Interviewer: The target is small ribosomal subunit protein bS20 from Fusobacterium nucleatum subsp. nucleatum: MANSKSAKKRILVAERNRVRNQAVKTRVKTMAKKVLSTIEVKDVEAAKVALSVAYKEFDKAVSKGILKKNTASRKKARLAAKVNSLVSSL

The starting nanobody is: QVQLVESGGGVVQPGRSLRLSCAASGFTDDIFAMGWYRQAPGKQRELVARINLILGRTNYADSVKGRFTISRDNSKNTMYLQMNSLKPEDTAVYYCAARELEPDFELDDYWGQGTQVTVSS

Modelled complex:
Amino acid sequence: MANSKSAKKRILVAERNRVRNQAVKTRVKTMAKKVLSTIEVKDVEAAKVALSVAYKEFDKAVSKGILKKNTASRKKARLAAKVNSLVSSL
Amino acid sequence: QVQLVESGGGVVQPGRSLRLSCAASGFTDDIFAMGWYRQAPGKQRELVARINLILGRTNYADSVKGRFTISRDNSKNTMYLQMNSLKPEDTAVYYCAARELEPDFELDDYWGQGTQVTVSS
């Protein structure tokens, strides 16, 4: 059984990565919900802050290979359009 | 699908109270806002009260602040509007509304059928 220590390490690394990747997915969803909720309550400044945070979380998910670049770009653009609509409707 | 059914409307004298109810079915964990709108004859539909379920924030039209209170009873899947110190200008059809978050951040609005509130001597 050559490399049983290496096999254990691979299992531990895989589980750590799974937990971390799930945390990134959850935070992306949470930040997107926050953008939408700040628009709903018409809080322009909170919406701008939330959008900036959501962008960072989407970009993080792309860099970790959790989201495809084109998927993240579409979602970011949709959120930005909704924030811009709020700003314009003042 | 979410279905919203209002009840509790009626005819009351100025200064009295009414409580509107909105019975919801098909509710999911993705509903993130609910509210009450009203429309008087010849007027545009206007927001009365809204609660954001994610932020826990309530928002009221200026004309009803201090008199109306929005609340929700999760055990009965029902939303309420307590309307105190009613005025003739509160006369309108009142609509329950909910905003559901679909996948890809699409927003779907659902409306009830409306319940009439008439405030008159």

Where is the site?

Designer: It covers the target's helical stretch from Val28 to Val41, loop residue Asp43, Phe58, and a basic helical patch from Arg74 to Lys82. Both chains are numbered sequentially, without an antibody scheme. The structures are models, so every binding effect is a prediction rather than a measurement.

Interviewer: What does L55P do in the binder's CDR2?

Designer: It is predicted to impair binding. Proline may constrain the loop unfavorably, but neither the start nor this mutant docks reliably enough to tell.

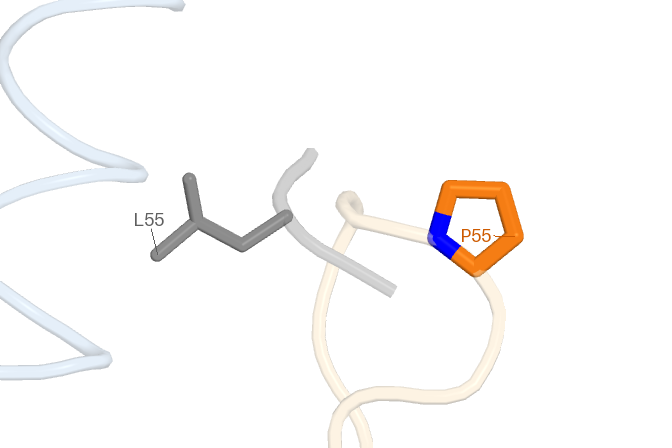
L55P, with the old binder laid onto the new pose and no target residue nearby; close-ups show old side chains gray, new ones orange and target residues blue. The close-ups each come from a single predicted structure, whose polar contacts are dashed; some don't hold up in repeat predictions, and the text doesn't count them.

Interviewer: And F105G, in CDR3?

Designer: This too is predicted to impair binding, so the start remains the baseline. Glycine removes an aromatic ring and loosens the backbone, but both poses are too uncertain to explain the result.

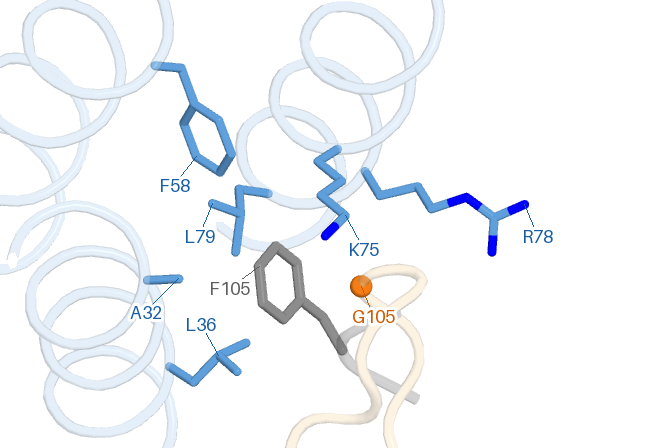
F105G with target Ala32, Leu36, Phe58, Lys75, Arg78 and Leu79.

Interviewer: What about L107V, in the same loop?

Designer: It is predicted to improve binding greatly and becomes the baseline. The binder now has a credible pose, with its Val107 against target Leu36. Perhaps the shorter hydrophobic side chain lets CDR3 settle against the helix.

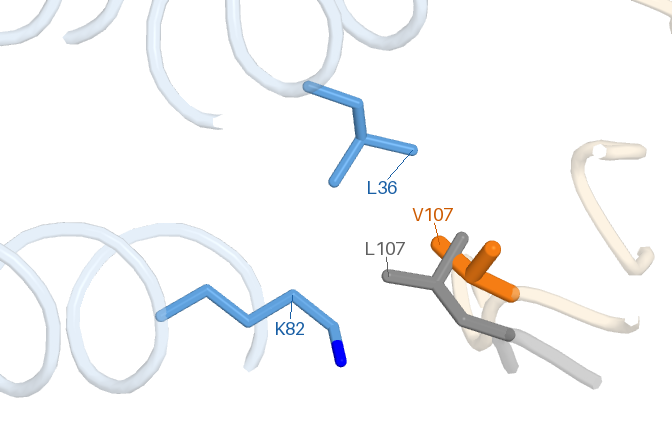
L107V with target Leu36 and Lys82.

Interviewer: How does E102G fare?

Designer: The substitution is predicted to improve binding, making L107V/E102G the baseline. Neither residue at this CDR3 position touches the target consistently, so contacts offer no explanation. Glycine might ease a turn in the loop.

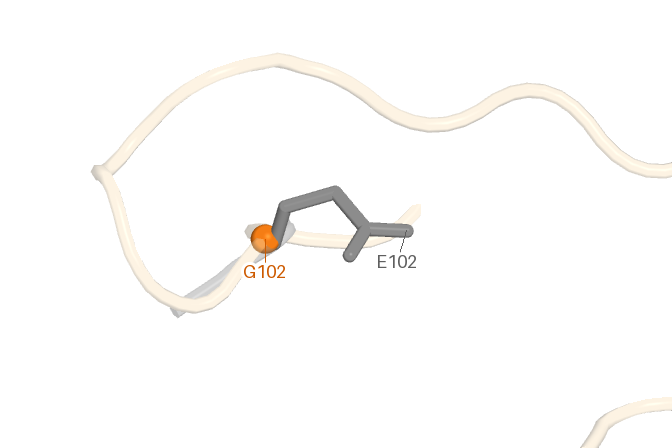
E102G, with no target residue close enough to draw.

Interviewer: What happens with D30W, in CDR1?

Designer: It is predicted to impair binding severely. The binder's Asp30 forms a salt bridge with target Lys29, whereas tryptophan only rests against it. Binder Asp29 takes over the bridge, but Phe32 loses target Lys33 and Leu101 loses Lys29, suggesting that the bulky ring disturbs its neighbors.

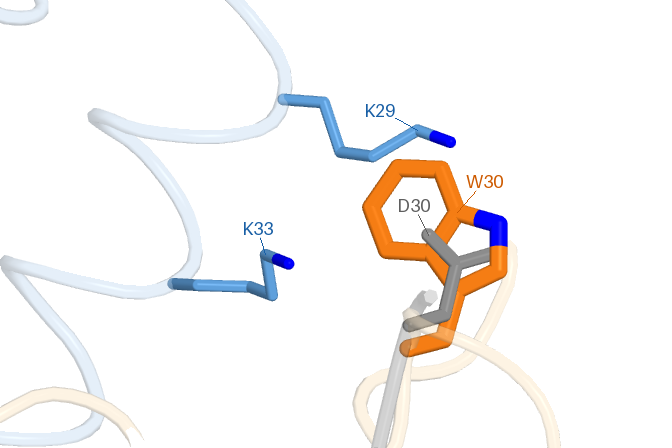
D30W with target Lys29 and Lys33.

Interviewer: And nearby F32Y?

Designer: Predicted binding is essentially unchanged, so phenylalanine stays. Either ring lies against target Lys33 and Leu36, and the added hydroxyl seems to contribute little.

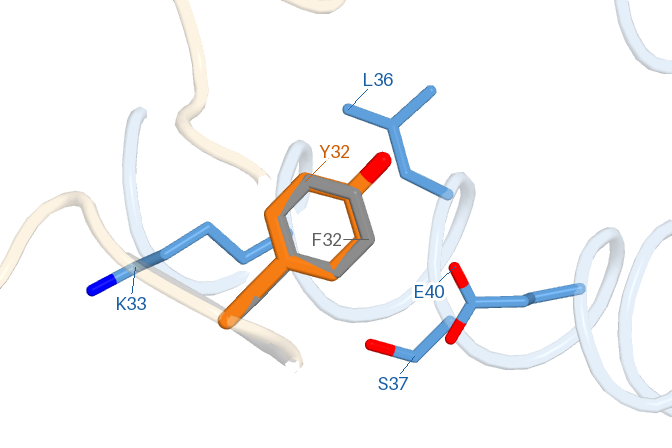
F32Y with target Lys33, Leu36, Ser37 and Glu40.

Interviewer: What does D29Y do?

Designer: This CDR1 substitution is predicted to impair binding. Binder Asp29 has a backbone hydrogen bond with target Lys33, while tyrosine finds no stable partner. The binder's Phe32 and Ile54 also lose packing on Lys33, and Ile54 on Lys34. New contacts, including a salt bridge from binder Asp30 to Lys33, apparently do not compensate.

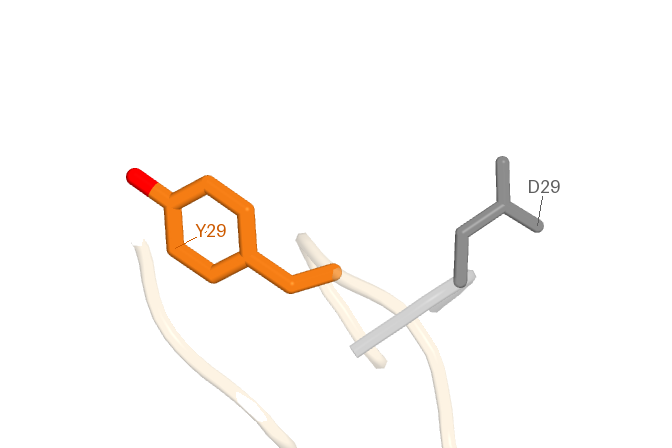
D29Y, with the old binder laid onto the new pose and no target residue nearby.

Interviewer: How about L101I, in CDR3?

Designer: Binding is predicted to hold steady, and leucine is retained. It touches target Lys29, Ala32 and Lys33; isoleucine trades Lys29 for Leu36, with some repacking elsewhere. Either aliphatic shape appears to fit.

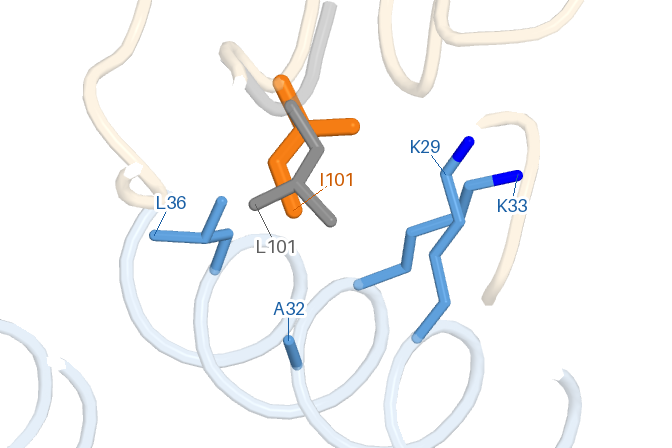
L101I with target Lys29, Ala32, Lys33 and Leu36.

Interviewer: And N52K, in CDR2?

Designer: That is predicted to impair binding sharply. The binder's Asn52 hydrogen-bonds to target Ser37 and Glu40, and with lysine there is no longer a dependable pose. Despite the nearby glutamate, a long, charged side chain may be hard to accommodate.

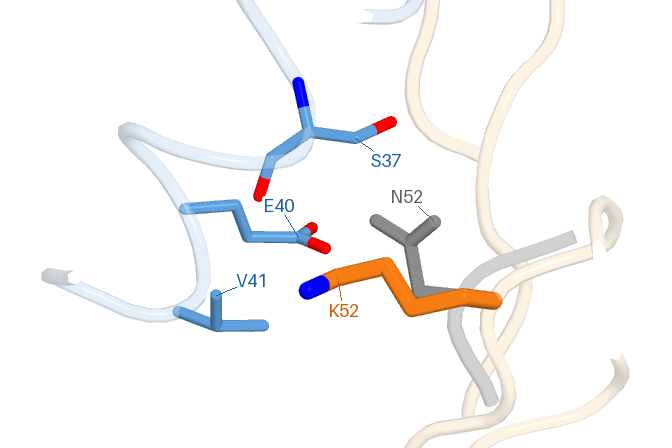
N52K laid onto the earlier design's pose, with target Ser37, Glu40 and Val41.

Interviewer: What comes of F32N?

Designer: It is predicted to impair binding greatly. Phenylalanine covers target Lys33 and Leu36, whereas the asparagine mutant cannot be placed with confidence. Since tyrosine is tolerated, the broad ring surface probably matters.

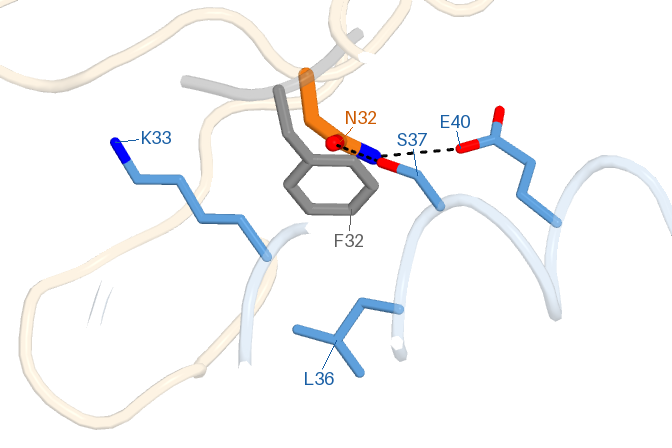
F32N with target Lys33, Leu36, Ser37 and Glu40.

Interviewer: And L101F?

Designer: Phenylalanine here is predicted to impair binding. It keeps target Lys33 and reaches Leu36 but gives up Lys29 and Ala32, while binder Phe32 shifts from Lys33 and Leu36 to Glu40. The ring may be too bulky for a space that accepts leucine or isoleucine.

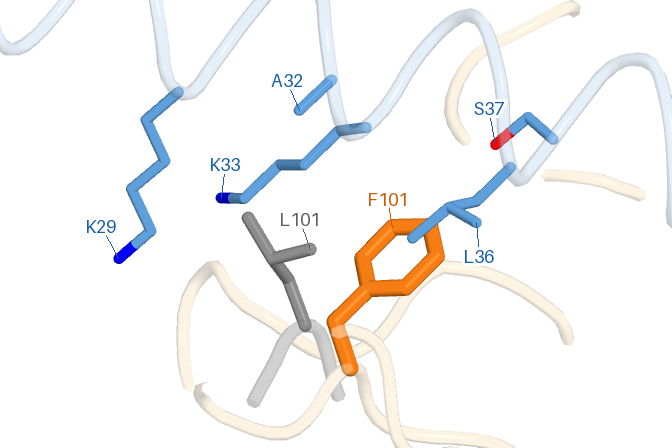
L101F with target Lys29, Ala32, Lys33, Leu36 and Ser37.

Interviewer: What about N52L?

Designer: The prediction is about level, so asparagine stays. Leucine forfeits the hydrogen bonds to target Ser37 and Glu40 but sits against Glu40 and Val41. Packing may substitute for polar bonds, which suggests that lysine's problem is its charge or length.

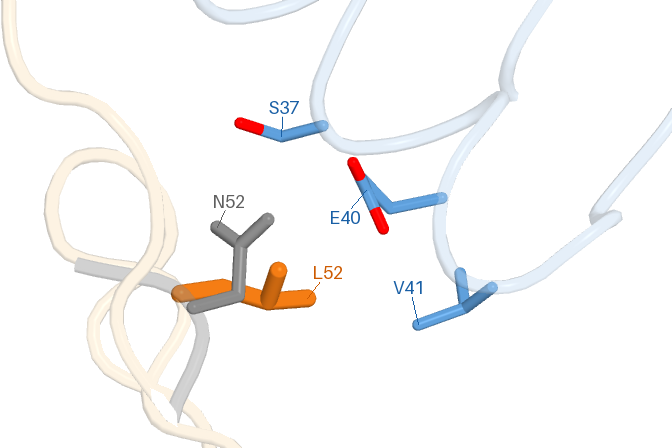
N52L with target Ser37, Glu40 and Val41.

Interviewer: How does A33S, in CDR1, compare?

Designer: It is predicted to improve binding, and the baseline becomes L107V/E102G/A33S. The binder's Ala33 only grazes target Glu40, whereas serine hydrogen-bonds to it. A hydroxyl plausibly suits the carboxylate while adding little bulk.

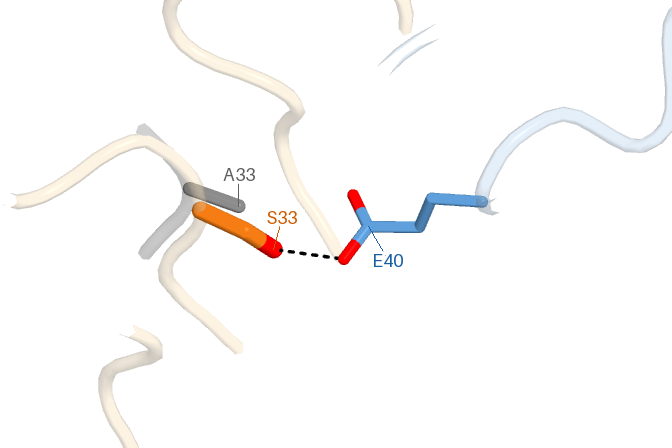
A33S with target Glu40.

Interviewer: And G56R, in CDR2?

Designer: No appreciable change in binding is predicted, and glycine remains. Neither residue makes a lasting target contact, so the added charge seems to go unused.

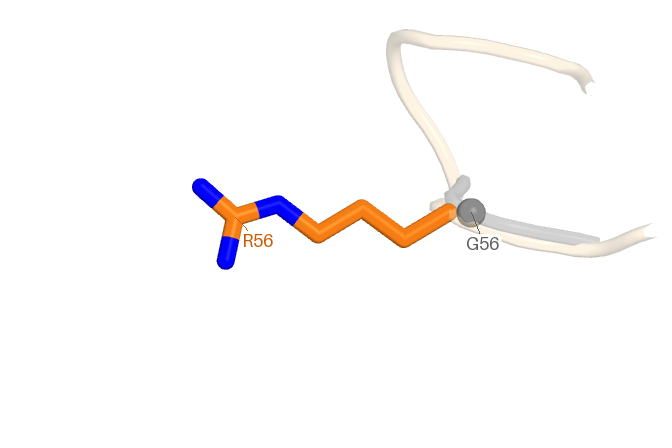
G56R, with no target residue close enough to draw.

Interviewer: What does R57V do next door?

Designer: It leaves predicted binding much the same and is not kept. Valine preserves arginine's contact with target Val41 but loses its salt bridge to Asp43, implying that this bridge adds little.

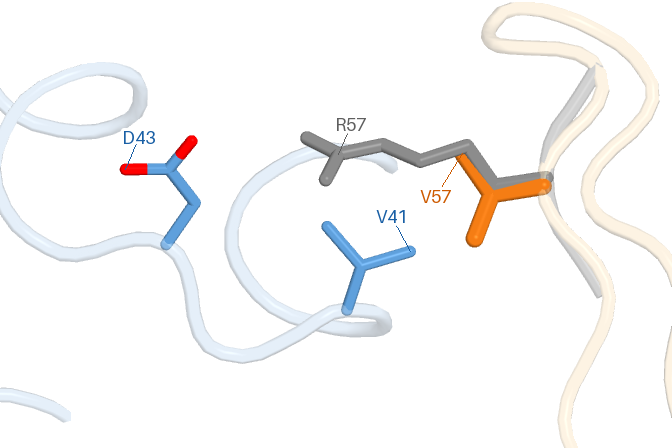
R57V with target Val41 and Asp43.

Interviewer: And S33V?

Designer: Valine is predicted to impair binding. It presses against target Glu40 without serine's hydrogen bond, and binder Arg99 loses its salt bridge to that glutamate. Together with the alanine result, this suggests that Glu40 prefers a small polar partner here.

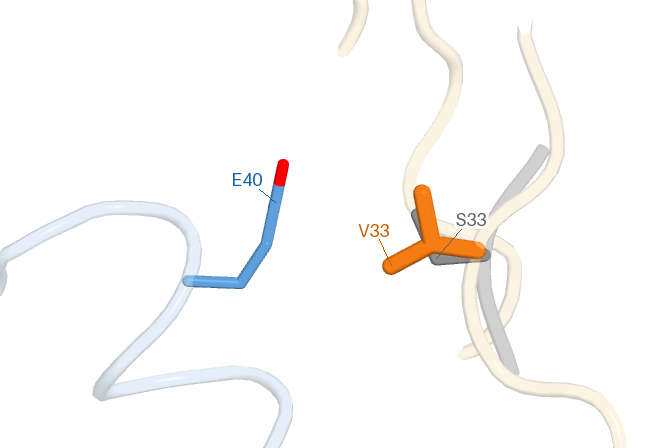
S33V with target Glu40.

Interviewer: What happens with E106D, in CDR3?

Designer: The predicted effect is neutral, so glutamate stays. The shorter aspartate keeps the salt bridge to target Arg78, but loses the packing against it and the bridge to Lys82. One charge pair may suffice.

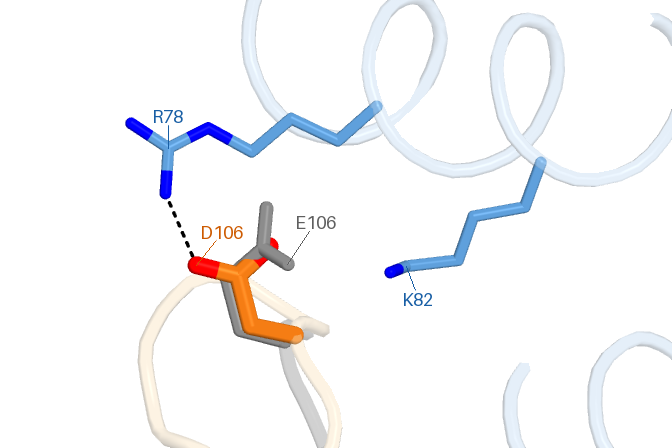
E106D with target Arg78 and Lys82.

Interviewer: And F105Y?

Designer: Modeled binding is comparable, and phenylalanine is retained. Both rings nestle among target Ala32, Phe58, Lys75 and Leu79, though tyrosine loses Val28. Given the glycine result, a large ring probably suits this mostly hydrophobic patch.

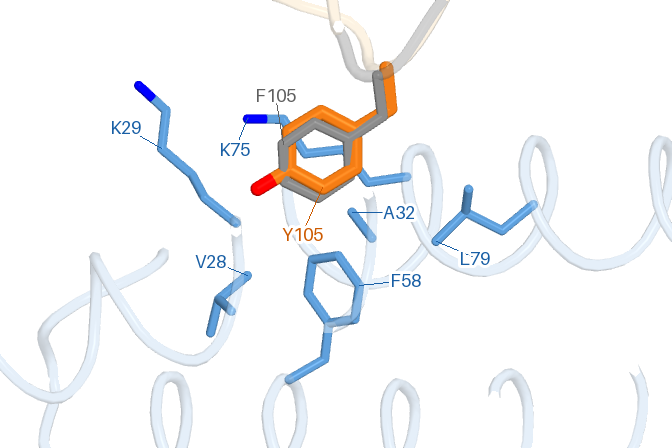
F105Y with target Val28, Lys29, Ala32, Phe58, Lys75 and Leu79.

Interviewer: Which design is best overall?

Designer: L107V/E102G/A33S, which is predicted to improve binding greatly over the start and has a confidently modeled interface: QVQLVESGGGVVQPGRSLRLSCAASGFTDDIFSMGWYRQAPGKQRELVARINLILGRTNYADSVKGRFTISRDNSKNTMYLQMNSLKPEDTAVYYCAARELGPDFEVDDYWGQGTQVTVSS

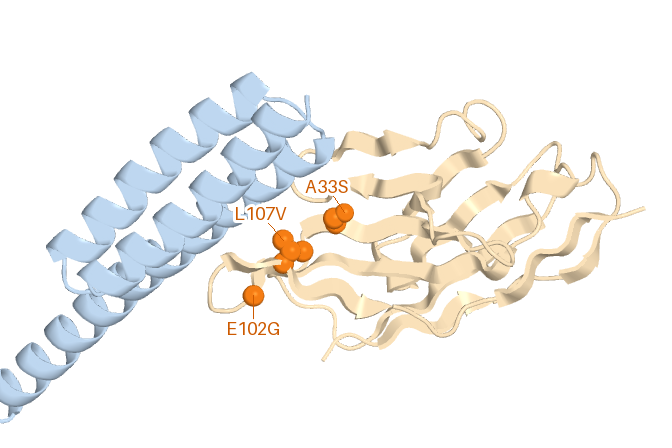
The final complex, with the target pale blue, the binder pale orange and side chains that differ from the start as orange spheres.

Interviewer: What does this target want from a binder?

Designer: The predictions favor hydrophobic packing along its helices: on the binder, a compact valine at 107, aromatic rings at 32 and 105, and leucine or isoleucine at 101. Binder Ile54 and Leu55 extend that surface, and glycine is preferred to glutamate at 102.

Around this core, the binder's acids meet basic target residues: Asp30 pairs with Lys29, Asp104 with Arg74 and Arg78, and Glu106 with Arg78 and Lys82. Target Glu40 takes hydrogen bonds from binder Ser33 and Asn52, and salt bridges from Arg50 and Arg99. The roles of binder positions 50, 54, 99 and 104 rest on modeled contacts alone.

The predictions argue against bulky aromatics at binder positions 29, 30 and 101, valine at 33, lysine at 52, proline at 55, and removing the ring at 32 or 105.